# An antibody Fv against an XRE family transcriptional regulator

A methionine sits near the end of a target helix, a greasy side chain in a site otherwise rich in acidic residues. The target is an XRE family transcriptional regulator from Paenibacillaceae, possibly just one domain of it, and the binder is an antibody Fv.

Target sequence: MLITLQKTLDVEGITKGALAREAKVRPNFVYELCEGKTKRIDLDTLNKLIDTLNEMSGKEYDLSAVLEYKPE

Starting design: VH: QVQLKESGPGILQPSQTLSLTCSFSGFTFKRKSSRISWIRQPSGKGLEWLAHIKGDDVERYNPSLKSRLKISKDTSNNQVFLKITSVDTADTATYYCVQGQLDYWGQGTSVTVSS VL: DIVLTQSPGSLAVSLGQRATISCRASESVIRYDLDVLHWYQQKPGQPPKLLIYRASFRQSGIPDRFSGSGSRTDFTLTINPVEADDVATYYCQQDAKIPYTFGAGTKLEIK

Co-folded model of the target and the binder:
């Protein structure tokens, strides 16, 4: 599993702090997720992140804005 | 591909209701973030935002025109509608429907309110 | 309402030279801690076309010679080098507060 959130943030010029504030998610969680340190994410948090990215950017990202399946 | 196409009456009389239809394809208008806006431009003049509707049915209107505007949608047919009541010659313009944060524009439909 | 004041109203630039267009907002155009100021190009008989979003990000398919800069209330669109295809009217637009508003436009010509 590859975390793609930092790449999406870079493309959109959105900071991790701004995303965390608007999504109402702990800033440390967003930082750790972007660093690849997170092993679990609940579905509600995942939905909040995607919905917030789309609201802030005005685009229609799906799950691949946050993570992608990568075969071993 | 995102595509939008406006249709309207072309010409109408003062005091009538202007009804516009935006037919769209290439995106799903169901997400909270999905947005379609109506924008108009009188010939040789600037652009004026009128209203938008989002996938969660939230409607927003230009306050200066709010009493005369109604935006609505029919997601089963991929259409968004705008009504403007009590038109006069000042409503003569090209009308555009636009997807997103004004990223993808239709070609526009010309509307003339004749005296 | 947020008023966007563009300057100049029109300009003529030689091919290969730099064109600079200014947009000044009557108050900060910030939403979600982002500068939500966008630039559009419009040619006669066509809808506006998005060039630059959120002050400085180039829309997909837009050549490198278009760039945006600025923040809060003062924004600039730069076209360098100017080519014949760039003859158009340019608009800035804010997405920070309803009603969303546009500048009056800047007409670019080749001299």
């Amino acid at each position: 599993m590859l975390i793609t959130l930092q790449k999406t943030l870079d493309v959109e010029g959105i900071t991790k702090g701004a995303l965390a504030r608007e999504a109402k998610v702990r800033p440390n969680f967003v930082y750790e997720l972007c660093e690849g340190k997170t092993k679990r994410i609940d579905l509600d948090t995942l939905n909040k992140l995607i919905d917030t990215l789309n609201e802030m950017s005005g685009k229609e990202y799906d799950l691949s804005a946050v993570l992608e399946y990568k075969p071993e | 591909q995102v595509q939008l196409k406006e249709s309207g009456p072309g010409i109408l009389q003062p005091s009538q209701t202007l009804s516009l239809t935006c037919s769209f394809s290439g995106f799903t208008f169901k997400r909270k973030s999905s947005r379609i806006s109506w924008i108009r431009q009188p010939s040789g003049k600037g652009l004026e935002w009128l209203a938008h509707i989002k996938g969660d049915d939230v409607e927003r209107y230009n306050p200066s025109l709010k009493s005369r505007l109604k935006i609505s949608k029919d997601t089963s047919n991929n259409q968004v509608f705008l009504k403007i009541t009590s038109v006069d010659t000042a409503d003569t313009a090209t009308y555009y429907c636009v997807q997103g944060q004004l990223d993808y524009w239709g070609q526009g439909t010309s509307v003339t309110v004749s005296s | 309402d947020i008023v966007l004041t563009q300057s100049p109203g029109s300009l003529a630039v030689s091919l290969g030279q730099r064109a600079t267009i200014s947009c000044r907002a009557s108050e900060s155009v910030i939403r979600y801690d982002l500068d939500v100021l966008h630039w559009y190009q419009q040619k006669p008989g066509q809808p506006p076309k998005l060039l630059i979003y959120r002050a400085s990000f180039r829309q997909s398919g837009i050549p490198d010679r278009f760039s945006g800069s600025g923040s809060r209330t003062d924004f600039t669109l730069t076209i360098n080098p100017v080519e014949a295809d760039d003859v158009a009217t340019y608009y800035c637009q804010q997405d920070a507060k309803i009603p969303y508003t546009f500048g009056a436009g800047t007409k670019l010509e080749i001299k």

All structures and binding outcomes here come from computational prediction, and none is measured. Residues are numbered sequentially along each chain, without an antibody numbering scheme. Each mutant is made from, and compared with, the parent sequence, meaning the best design so far.

## VL Y32P + VL L34D

In CDR-L1, VL Y32 lies against target E22, E55 and that methionine, M56, and hydrogen-bonds to E55. VL L34 rests on target I14 and M56. With both replaced, predicted affinity worsens sharply.

The mutant has no reliable modelled pose. Proline removes the ring and hydroxyl while aspartate brings charge to a greasy patch, so either could be responsible.

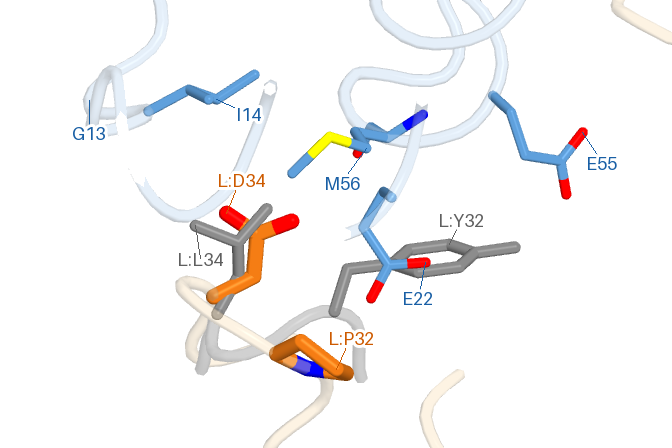
VL Y32P + VL L34D overlaid on the parent's pose near target I14, E22, E55 and M56, with old side chains gray, new ones orange and target residues blue. Dashes in these pictures mark polar contacts in a single prediction; the text counts only contacts that most of the models share.

## VL L34Y

Here only the leucine against target I14 and M56 changes. What the replacement does is reduce predicted binding.

The pose is too uncertain to read contacts from. Tyrosine's polar tip may suit this hydrophobic patch poorly.

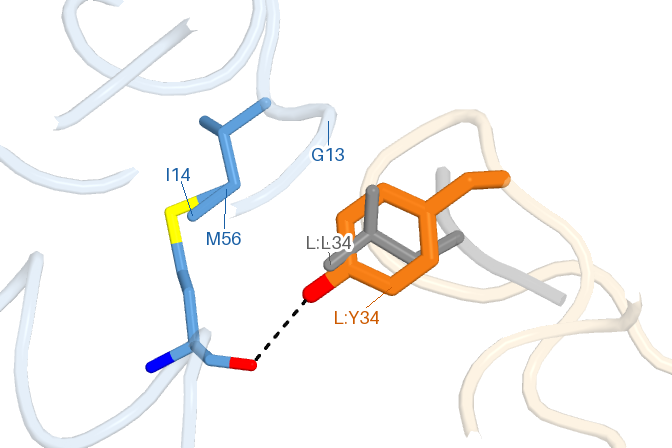
VL L34Y beside target G13, I14 and M56.

## VL Y32G + VL L34T

These replacements shrink both VL residues that lie against target M56. The expected consequence for complex formation is a large loss.

No dependable pose emerges. Glycine and threonine probably leave too little surface to cover the methionine, though their effects cannot be separated.

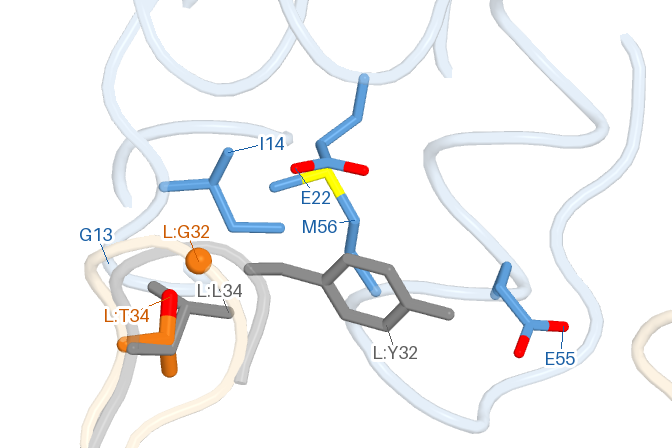
VL Y32G + VL L34T overlaid on the parent's pose near target I14, E22, E55 and M56.

## VH S33I

VH S33, in CDR-H1, sits against target N54. Essentially no effect on affinity is expected from isoleucine, and the parent sequence stays.

The larger side chain reaches target E55 and E60 as well as N54. However, VH K54 loses its salt bridge to target E55, and VL D33 comes close to the like charge of target E22. These changes may cancel out.

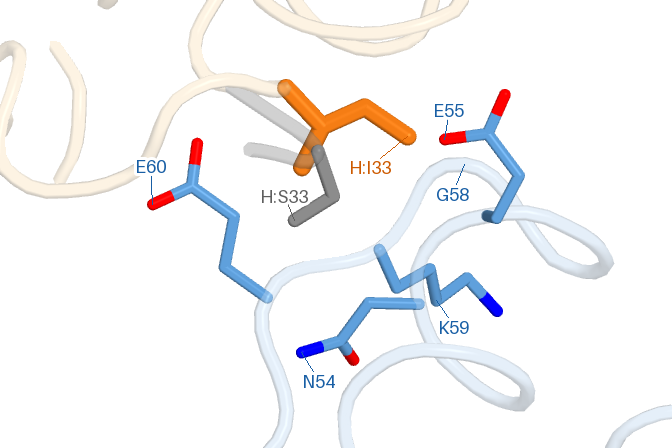
VH S33I among target N54, E55 and E60.

## VL L34I

The leucine touching target I14 and M56 becomes its isomer. Predicted affinity worsens.

The model offers no trustworthy pose. Isoleucine is similarly hydrophobic but branches closer to the backbone, which suggests that shape matters here.

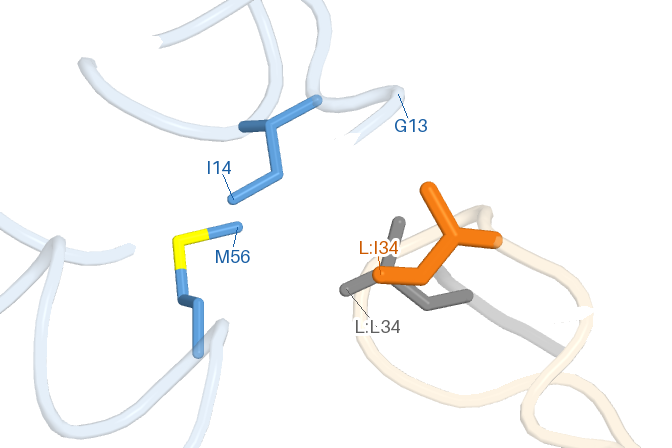
VL L34I beside target G13, I14 and M56.

## VH T28S + VL L34I

VH T28 only grazes target E60, while VL L34 contacts target I14 and M56. Together, the replacements reduce predicted binding.

Again the pose is unresolved. VL L34I is unfavorable alone and could account for the loss, with no sign of rescue by the serine.

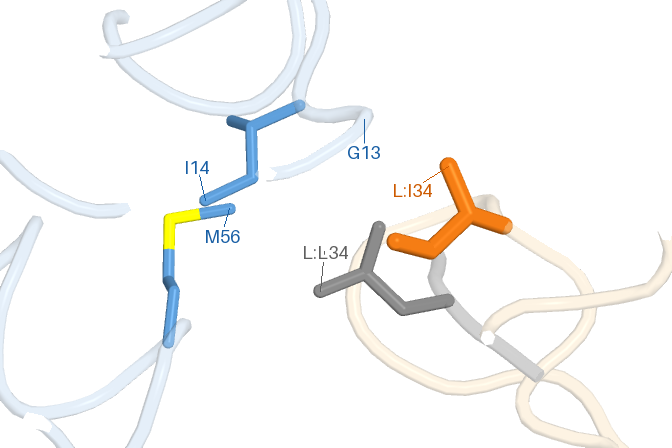
The VL L34I replacement of this double mutant, near target G13, I14 and M56.

## VL D95T

VL D95, in CDR-L3, makes no consistent contact with the target. The modelled consequence for complex formation is a gain, and this mutant becomes the parent sequence.

Threonine makes no lasting contact either, so contacts do not explain the result. Removing a negative charge might help against an acidic surface.

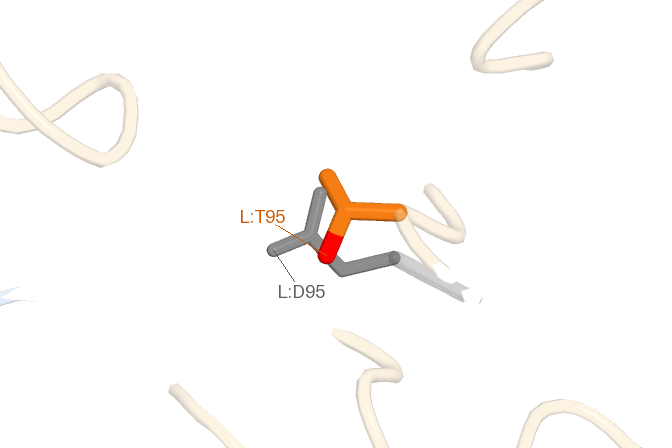
VL D95T, with no target residue close enough to be drawn.

## VH R35V + VH K54S

VH R35 brushes target E55, and VH K54, in CDR-H2, forms a salt bridge with it. The predicted effect on affinity is detrimental.

Neither new residue holds a contact, and VH R31 loses a hydrogen bond to the backbone of target E60. Stripping positive charge from around E55 is a plausible cause, although the loss cannot be assigned to either replacement.

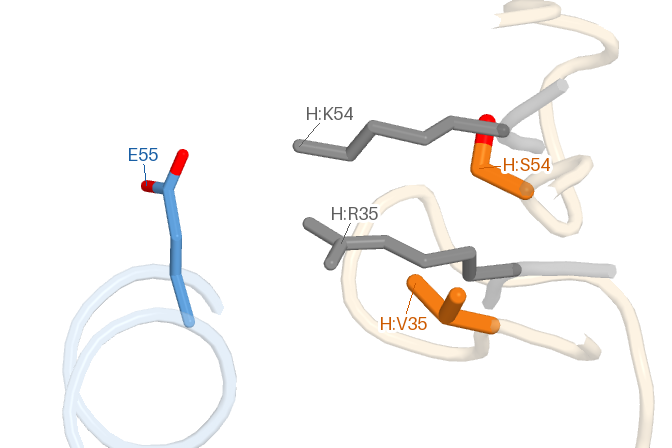
VH R35V + VH K54S near target E55.

## VL R31F

VL R31 forms a salt bridge with target E55 in the starting design but only skims it in the current parent sequence. With phenylalanine, predicted affinity falls steeply.

The mutant cannot be placed with confidence, and so light a contact hardly explains the drop. A positive, water-friendly residue may matter for the local charge or the shape of CDR-L1.

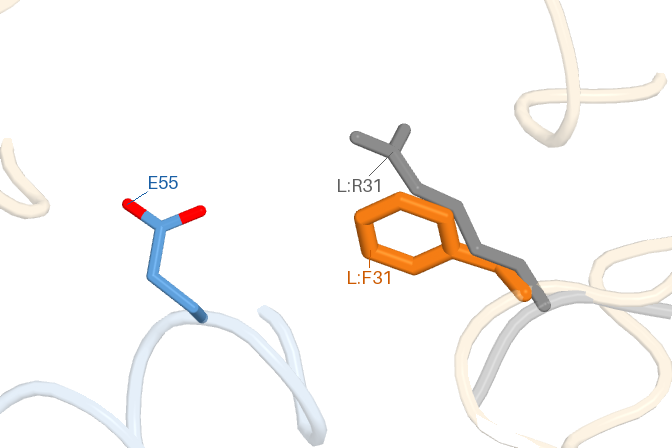
VL R31F near target E55.

## VH R31K + VL L34F

VH R31 lies along target E60, forms a salt bridge with it and hydrogen-bonds to the backbone of target E60 and Y61. VL L34 covers target I14 and M56. This pair leaves predicted binding about as it was and is not carried forward.

The lysine touches target E60 and D62 without arginine's polar bonds. The phenylalanine keeps target I14 and M56 and adds G13. The patch seems able to accept a nonpolar ring, though one replacement could be offsetting the other.

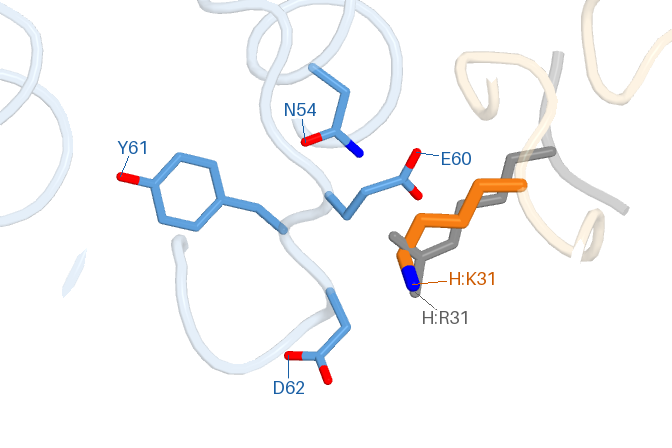
The VH R31K replacement of this double mutant, near target E60, Y61 and D62.

## VH R31Y + VL R31K

The VH arginine bonds to target E60 and the backbone of Y61, while the VL arginine is marginal to target E55. The computed consequence for complex formation is a large gain, and both replacements enter the parent sequence.

VH Y31 lies against target E60 without the old polar bonds, and VL K31 keeps its charge but has no stable contact. A new salt bridge joins VH K32 to target D51. CDR-H1 may be settling into a better position, but neither replacement is tested alone, so the credit belongs to the pair.

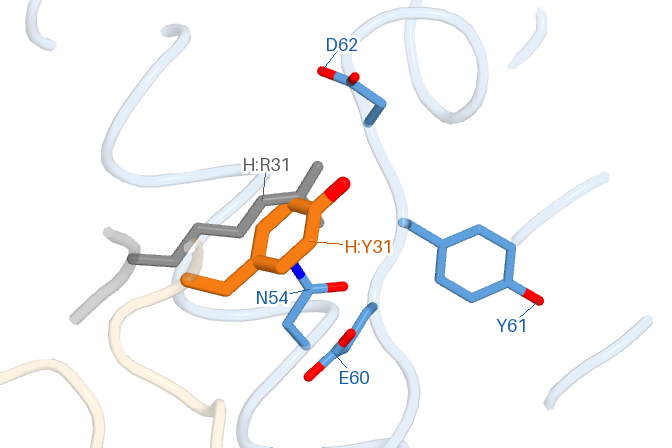
The VH R31Y replacement of this double mutant, near target E60, Y61 and D62.

## VL V36M

VL V36, in CDR-L1, has no persistent contact with the target. The expected effect on affinity is beneficial, and the methionine joins the parent sequence.

The longer side chain just reaches target M56, and VH Y31 gains a hydrogen bond to target D62. Methionine may extend the hydrophobic cover or subtly adjust how the Fv sits.

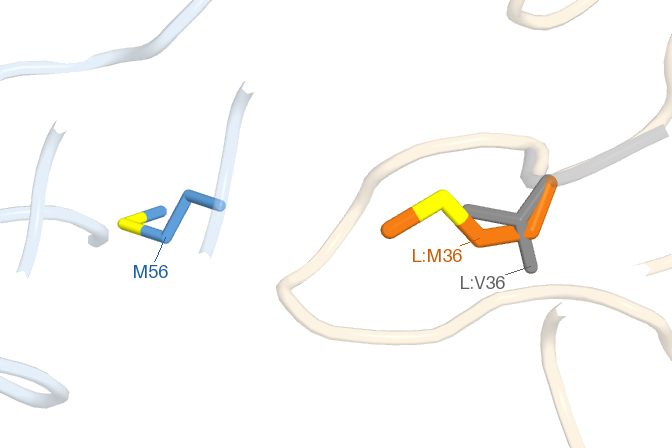
VL V36M beside target M56.

## VH Q101Y + VL Q59E

VH Q101, in CDR-H3, rests against target G58, while VL Q59, in CDR-L2, makes no regular contact. Predicted affinity worsens.

Tyrosine still meets target G58, and the glutamate stays out of contact. VH R35 gains a salt bridge to target E55, but VH Y31 loses its hydrogen bond to target D62. Either the bulkier ring or the added negative charge could be responsible.

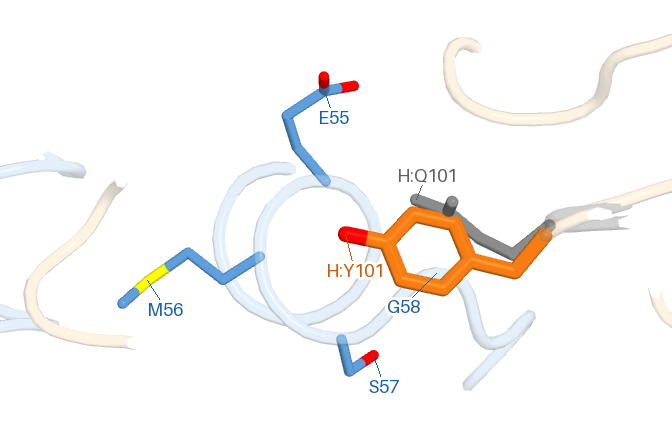
The VH Q101Y replacement of this double mutant, near target S57 and G58.

## VH F27D

VH F27, in CDR-H1, lies against target E60. Aspartate leaves predicted binding roughly unchanged, so the parent sequence is retained.

The contact with E60 disappears, as does the hydrogen bond from VH Y31 to target D62, while VH R35 gains a salt bridge to target E55. The ring appears dispensable, or its loss is compensated.

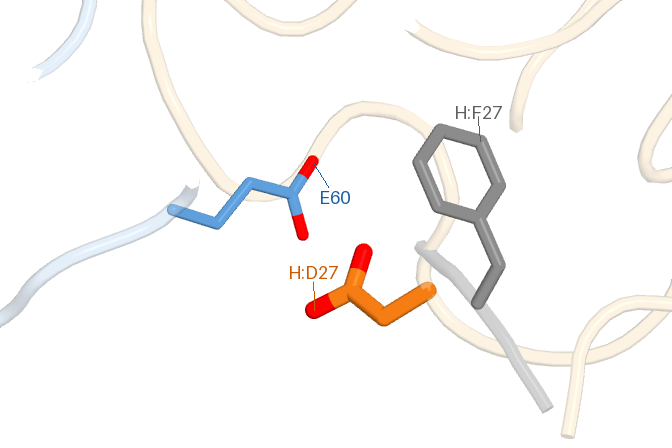
VH F27D near target E60.

## VL L34Y

VL L34 still rests on target I14 and M56, and tyrosine is now tried in the updated parent sequence. The predicted consequence for complex formation is a loss.

This time the pose is readable. Tyrosine keeps both contacts and hydrogen-bonds to the backbone of target G13, and VH R35 gains a salt bridge to target E55. However, VL Y32 loses its hydrogen bond to E55. Since phenylalanine is tolerated in a double mutant, accommodating the hydroxyl may be what disturbs the loop.

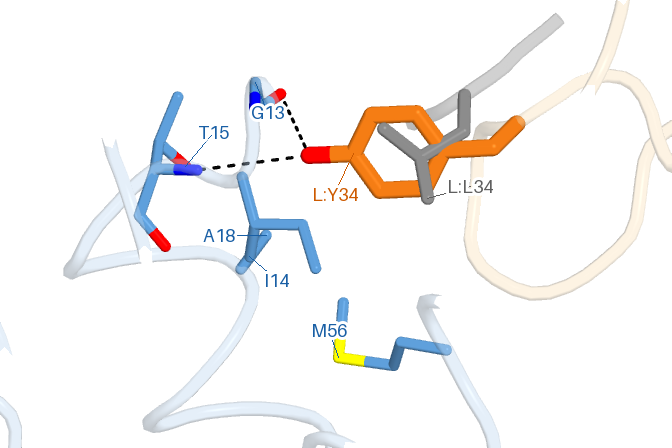
VL L34Y among target G13, I14, A18 and M56.

## What the target wants

The best design carries VH R31Y + VL R31K + VL V36M + VL D95T. It has a confidently modelled interface and is predicted to bind far better than the starting design.

Final design: VH: QVQLKESGPGILQPSQTLSLTCSFSGFTFKYKSSRISWIRQPSGKGLEWLAHIKGDDVERYNPSLKSRLKISKDTSNNQVFLKITSVDTADTATYYCVQGQLDYWGQGTSVTVSS VL: DIVLTQSPGSLAVSLGQRATISCRASESVIKYDLDMLHWYQQKPGQPPKLLIYRASFRQSGIPDRFSGSGSRTDFTLTINPVEADDVATYYCQQTAKIPYTFGAGTKLEIK

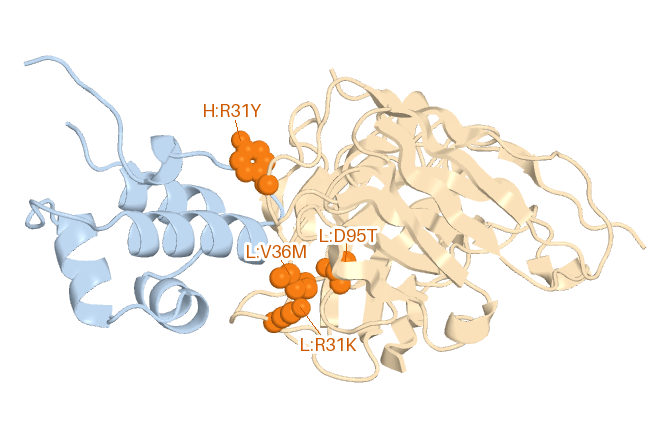
The final complex, with the target pale blue, the binder pale orange and side chains that differ from the start shown as orange spheres.

The predictions favor a well-fitted hydrophobic cover over target I14 and M56. That means leucine at VL 34, methionine at VL 36 and tyrosine at VL 32, whose hydroxyl also bonds to target E55.

Around that patch, they favor complementary charges. VH K30, K32 and K54 pair with target D62, D51 and E55, respectively, while VL R54 pairs with target E12 and VL D33 with target R21. Tyrosine at VH 31, against target E60 and D62, does well together with lysine at VL 31, and threonine is preferred to aspartate at VL 95. VH S34 and VL Y53 hydrogen-bond to target E60 and K59, and VL F57 covers target E12 and G13, but these positions are untested.

The predictions argue against isoleucine or tyrosine at VL 34, phenylalanine at VL 31, replacing VL Y32 and L34 together with small or polar residues, and removing both VH positive charges near target E55. An added contact is not enough by itself, since several mutants gain one while losing another and fare no better.